The target is a cupin domain-containing protein, a member of a family built around a small β-barrel. Its binding site is a patch of β-strands edged by loops and a short helix, and the binder is a 64-residue miniprotein.

Target sequence: MHITRLADAKPFDPPGHRGVGPVRLQGGETAPTEGITVALSHYLPGGQAEMAPQPAETVYVVVAGELVVISEGTEETLRLYDSAHFTAGTLRQVTNRTQLPASILVIRPTGG

Starting binder: MREYVADIPEGTLIAKNREELEELARRLARLFKHGPKERATVIIRAKKLEDGSFRIHEIRVRVR

Predicted complex (target, then binder):
Amino acid sequence: MHITRLADAKPFDPPGHRGVGPVRLQGGETAPTEGITVALSHYLPGGQAEMAPQPAETVYVVVAGELVVISEGTEETLRLYDSAHFTAGTLRQVTNRTQLPASILVIRPTGG
Amino acid sequence: MREYVADIPEGTLIAKNREELEELARRLARLFKHGPKERATVIIRAKKLEDGSFRIHEIRVRVR
Repeated sequence: MHITRLADAKPFDPPGHRGVGPVRLQGGETAPTEGITVALSHYLPGGQAEMAPQPAETVYVVVAGELVVISEGTEETLRLYDSAHFTAGTLRQVTNRTQLPASILVIRPTGG
Repeated sequence: MREYVADIPEGTLIAKNREELEELARRLARLFKHGPKERATVIIRAKKLEDGSFRIHEIRVRVR
């Protein structure tokens, strides 16, 4: 069992994101995993991930606020504990259109 | 030091008063701090309107 305390989780800076603060919970250098990575991303009001392909199979889980996801010609609002699955290469855009912060867990395979 | 910036299109976010701006700043500071020894500074750039409300055009969070 390996525990990552949030105070020790390492932030990272993914390209194509503005107003988004992600930290690595599991699957980084300090918490290596065999098959699963987990990040926690916070979105400022107006924070956005640009329309871009998912680098690997991806699951989002909303854990605070709400986010708008645009993918495959469809726009969906995800609220607390809603989740979304994406195959690798699926284009998506994410935005926080609210006046409150929002947060998601991002779950991907290691090594993609 | 980490910094997060969101630019807000004109007219899409309105705070009713200064208290709403201050509450937003407190929520963002709490959320983006990852431990008791980190400090967060939140900068909200807004235009005060004639009715006393605030049109927000940028939010910046700095964590050190």

Every structure and binding effect described here is computed, not measured. Each trial alters the baseline, meaning the best design so far.

At the start, the binder's first strand runs along target R18 to G21, with a salt bridge from binder D7 to target R18. Its helix lies over target H42, L44 and P101, and its second strand reaches target Q99.

Would R2A+A6N+F32G help or hurt the predicted interaction?

Result: Hurt, badly, and no reliable pose emerges. In the baseline, first-strand R2 rests on target P11, A6 on target L44 and G46, and helix residue F32 on target G21, H42 and L44. Losing the ring is a plausible cause, but three positions change together.

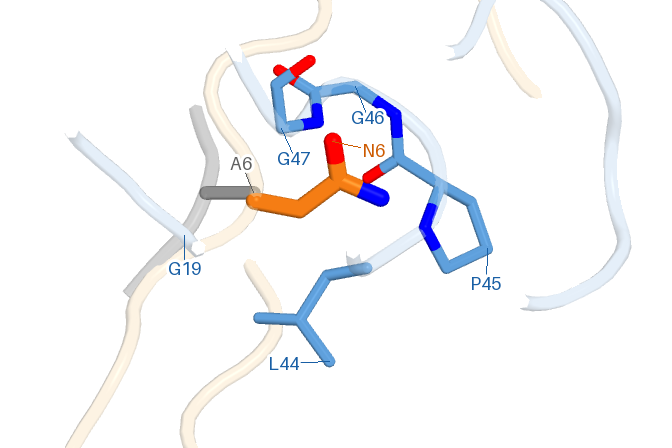
A6N, laid onto the baseline pose near target L44 and G46, with the old side chain gray, the new one orange and target residues blue. Each close-up shows one of several predicted models, with close polar atoms joined by dashes; the text follows the consensus of the predictions, so the two can differ.

Would I8F+F32Y+I59T be expected to raise or lower binding?

Result: Lower it sharply, most likely, with no dependable pose. Binder I8 only grazes target P45 and G46, while fourth-strand I59 covers target L44 and P45. Hydroxyls at binder positions 32 and 59 may suit this nonpolar patch poorly, or F8 may crowd it.

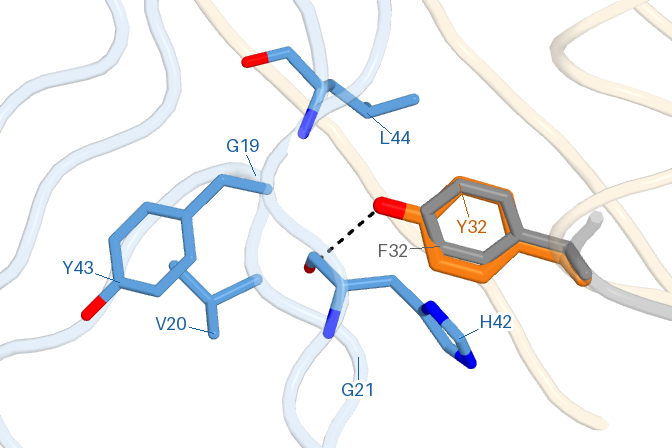
F32Y beside target G21, H42 and L44.

Does L31Y+G35L favour predicted binding or disfavour it?

Result: Strongly disfavours it, leaving the pose uncertain. Helix residue L31 sits against target H42 and P101, and loop residue G35 brushes target A7. Both replacements add bulk, which may not fit.

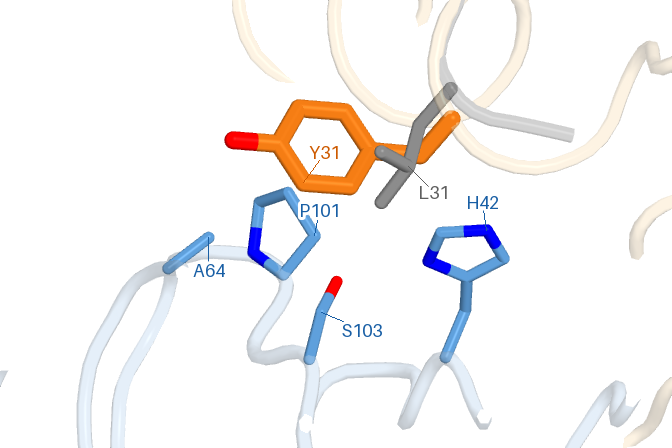
L31Y near target H42, P101 and S103.

So if I introduce R2T+I14Y+L28R, does modelled binding go down?

Result: Yes, steeply, and the binder has no trustworthy placement. Binder R2 contacts target P11, and I14 hydrogen-bonds to target Q99 through its backbone. Helix residue L28 lies on target L44 and P101, where burying a charge could be costly, though this trial cannot assign blame.

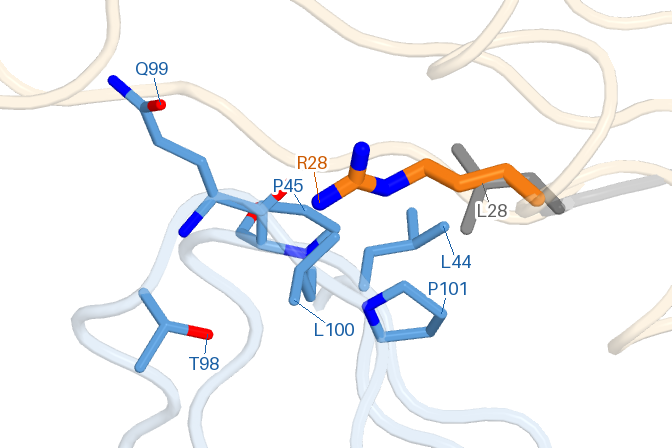
L28R, laid onto the baseline pose near target L44 and P101.

Is the A15L variant predicted to be a weaker or stronger partner?

Result: Stronger, it appears. Second-strand A15 makes no lasting contact, whereas leucine reaches target Q99, probably gaining by covering more surface. A15L joins the baseline.

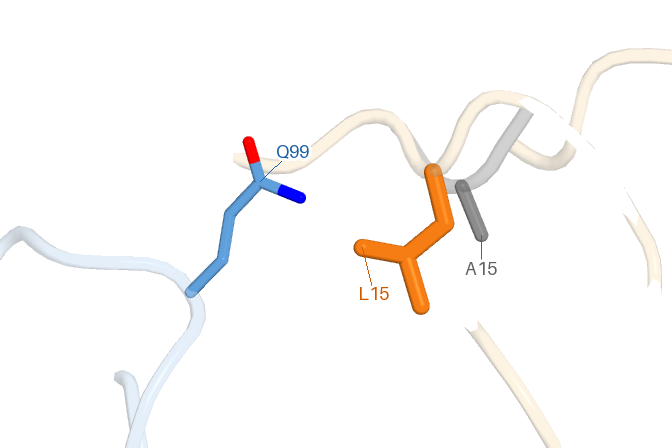
A15L beside target Q99.

Would L15Q help or hurt the computed interaction?

Result: Neither, really. Glutamine trades packing on target Q99 for a hydrogen bond to its backbone. Binder F32 and V61 gain contact with target G21 and L44 respectively, while binder H34 loses a backbone bond to target A7. These changes seem to balance, and L15 stays.

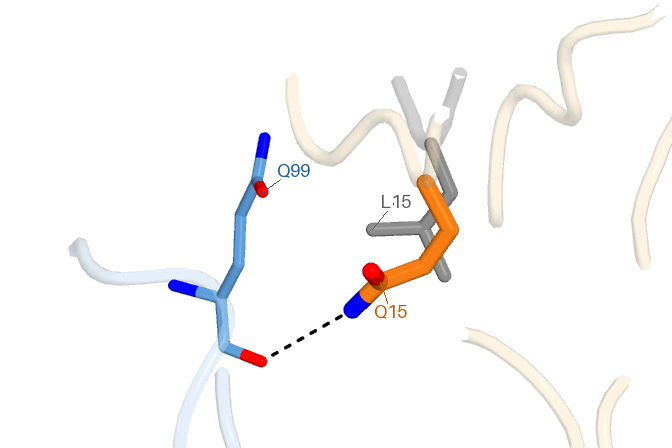
L15Q beside target Q99.

Would K33A+H34Q be expected to raise or lower binding?

Result: Raise it, most likely. Loop position 33 makes no steady contact either way. Binder H34 leans on target L6 and V23, while Q34 hydrogen-bonds to the backbone of target L6 and A9. A flexible amide suits exposed backbone, making Q34 the likelier contributor, though it is not tested alone. Both mutations are kept.

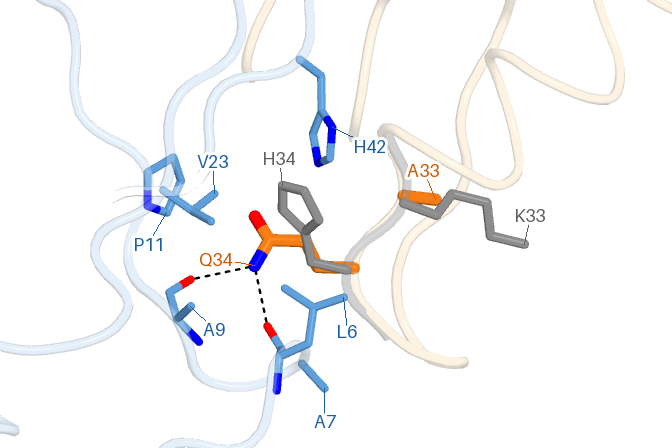
K33A+H34Q near target L6, A7, A9 and V23.

Does I8V+E23L+L28A favour modelled binding or disfavour it?

Result: Favours it. Binder V8 remains marginal. In the helix, L23 meets target L100, which E23 did not, and A28 largely withdraws from target L44 and P101. Binder E20 and L31 gain hydrogen bonds to target Q99 and H42 respectively, and binder L24 gains contact with target P101, while binder R27 leaves target L100. A smaller residue 28 and a greasier residue 23 may let the helix settle better. All three are carried forward.

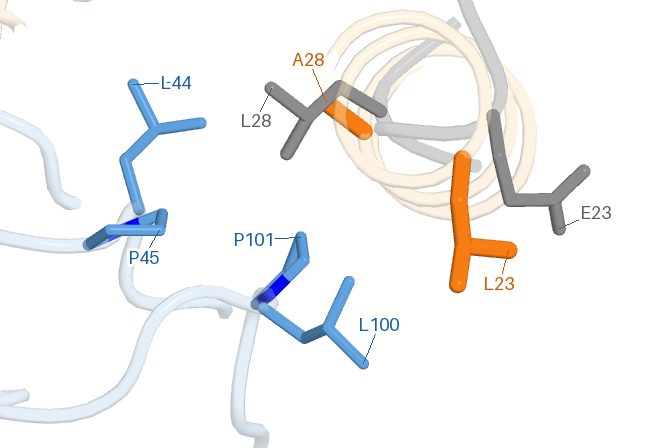
E23L and L28A near target L44, L100 and P101.

If I introduce E50P, does predicted binding go down?

Result: No, it holds steady. Neither residue engages the target from this binder loop, which apparently tolerates proline. The baseline is unchanged.

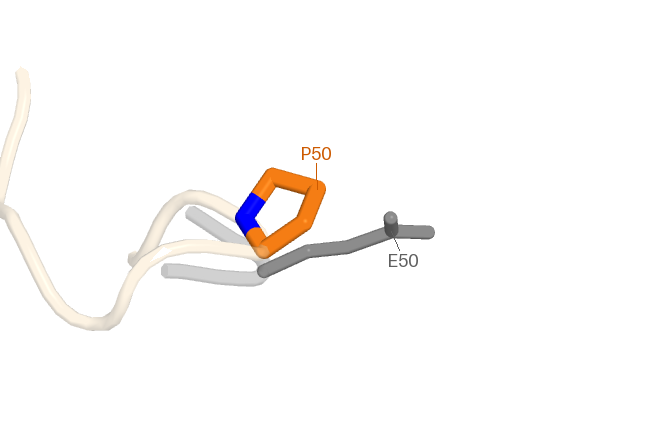
E50P, with no target residue close enough to draw.

Is the T12A+E38Y variant a weaker or stronger partner in the prediction?

Result: Apparently neither. Both are binder loop positions without steady contacts, and Y38 only skims target A7, seemingly too lightly to matter. Neither is kept.

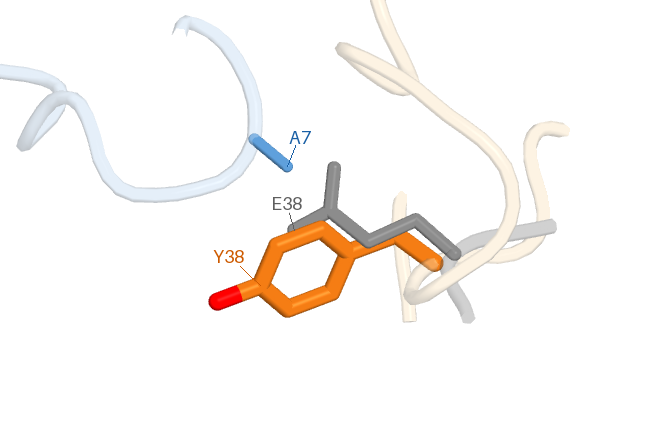
E38Y near target A7.

Would F32H help or hurt the predicted interaction?

Result: Hurt, and greatly. Histidine still touches target H42 and L44 but loses target G21. This single mutation shows that position 32 matters in itself: a smaller, more polar ring probably fills the spot poorly. F32 stays.

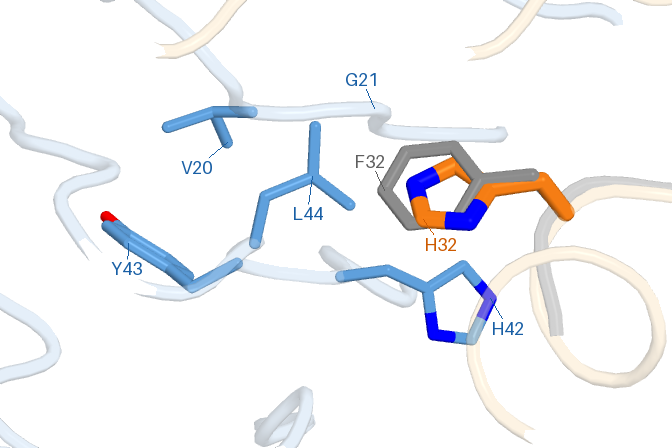
F32H among target G21, H42 and L44.

Would G35S+E58R be expected to raise or lower binding?

Result: Neither; it would likely stay about the same. Binder S35 makes fuller contact with target A7, but binder Q34 loses its backbone bond to that residue, perhaps cancelling the gain. Fourth-strand position 58 stays clear of the target. The baseline stands.

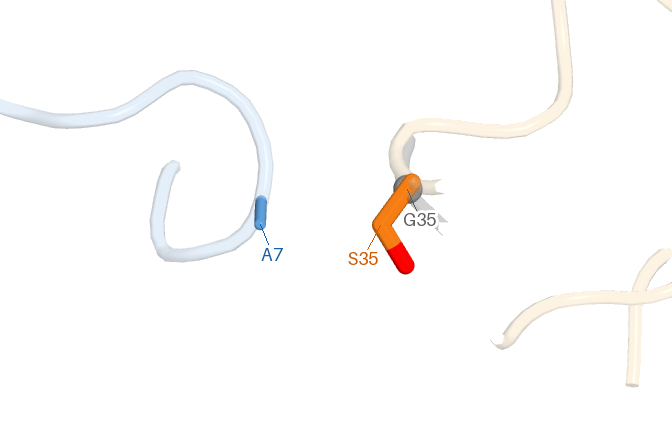
G35S beside target A7.

Does F32S+Q34V favour computed binding or disfavour it?

Result: Heavily disfavours it, and no convincing pose remains. Serine removes the ring from target G21, H42 and L44, and valine lacks the amide that bonds to target L6 and A9. Given F32H, the lost ring could be enough.

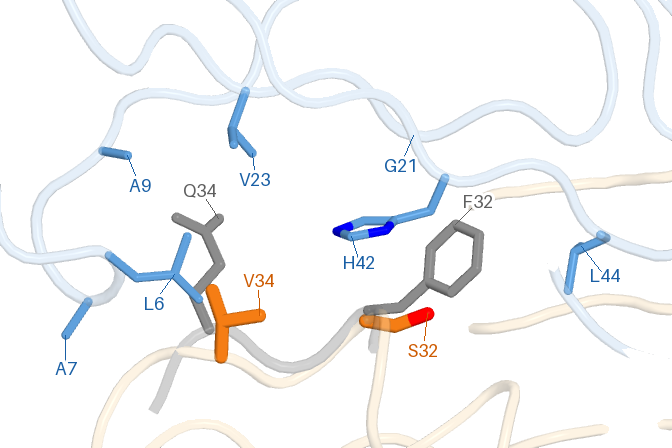
F32S+Q34V, laid onto the baseline pose near target L6, A9, G21, H42 and L44.

So with R2A+R27Y, does predicted binding go down?

Result: Yes, it plunges, with no reliable pose. Binder R2 and helix residue R27 lie against target P11 and P101 respectively. Arginine's long, flexible chain may suit these prolines, but the two effects cannot be separated.

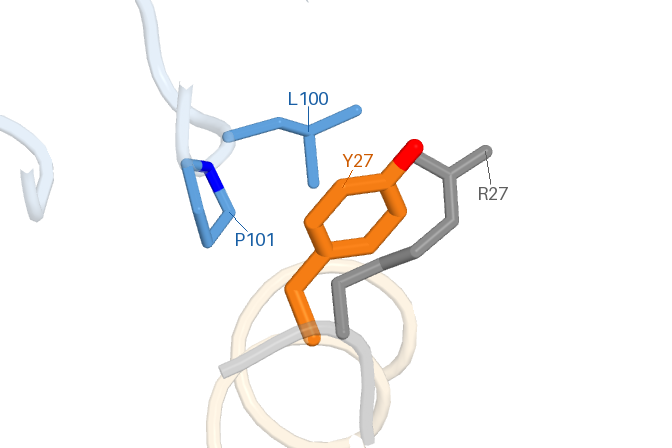
R27Y, laid onto the baseline pose near target L100 and P101.

Is the E20K variant expected to be a weaker or stronger partner?

Result: Apparently neither. This helix position loses its hydrogen bond to target Q99, while the backbone of binder I14 gains one, possibly compensating. E20 stays, although it seems dispensable.

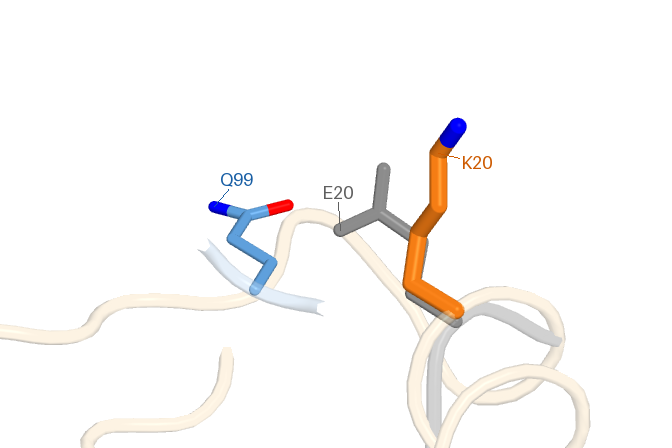
E20K near target Q99.

Would V5Y+L23F help or hurt the modelled interaction?

Result: Hurt, severely. First-strand Y5 keeps the backbone bond to target G19 and adds contact with target R18, and F23 still meets target L100. Binder Q34 loses its backbone bond to target A7, but that loss is tolerated with G35S+E58R. The contacts do not explain so large a drop.

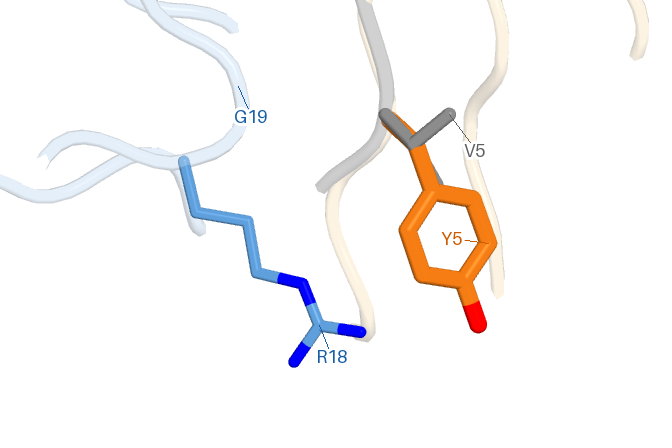
V5Y beside target R18 and G19.

Would A6S+L15N+L23M be expected to raise or lower binding?

Result: Lower it, most likely. Binder S6 stays on target L44 and adds hydrogen bonds to the backbone of target P45, G46 and G47. Binder N15 hardly reaches target Q99, and binder E20 loses its bond there. Binder M23 keeps target L100, which binder R27 now also touches. A looser hold on target Q99 may outweigh the new bonds, so the baseline is retained.

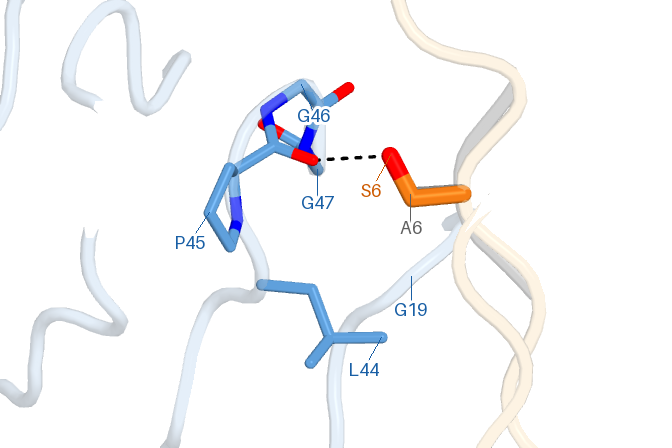
A6S near target L44, P45, G46 and G47.

The best design overall carries I8V+A15L+E23L+L28A+K33A+H34Q. It is predicted to bind far better than the start, with a confidently modelled interface.

Final binder: MREYVADVPEGTLILKNREELELLARRAARLFAQGPKERATVIIRAKKLEDGSFRIHEIRVRVR

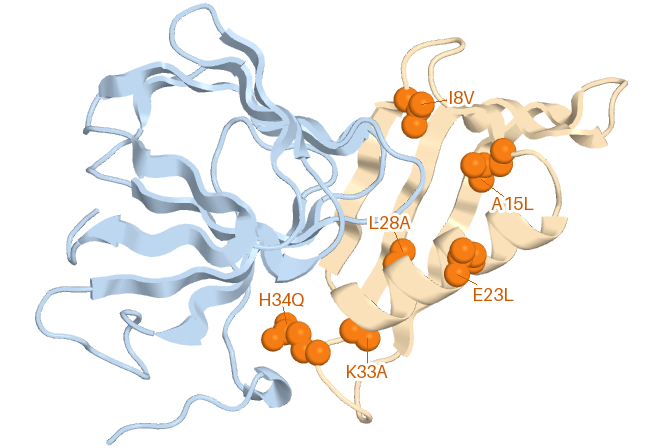
The final complex, with the target pale blue, the binder pale orange and side chains that differ from the start as orange spheres.

What does this target want from a binder? The predictions favour a nonpolar centre: binder F32 on target G21, H42 and L44, supported by binder A6, I59 and V61 on target L44. Along the helix, they favour binder L23, L24 and L31 against target L100, P101 and H42, in company with a small residue at 28.

At the edges, they favour a binder side chain at 15 long enough to reach target Q99, either leucine or glutamine, and glutamine at 34 for the backbone of target L6 and A9. The binder's first strand keeps Y4 on target V20 and G21, the backbone of V5 paired with target G19, and D7 opposite target R18.

Above all, the predictions argue against replacing binder F32. Changing binder R2 or R27, putting arginine at 28, or adding aromatic bulk at 5, 8, 23 or 31 also accompanies large predicted losses, though only in combinations. Mutations at binder 12, 38, 50 and 58, which have little or no target contact, bring no predicted gain.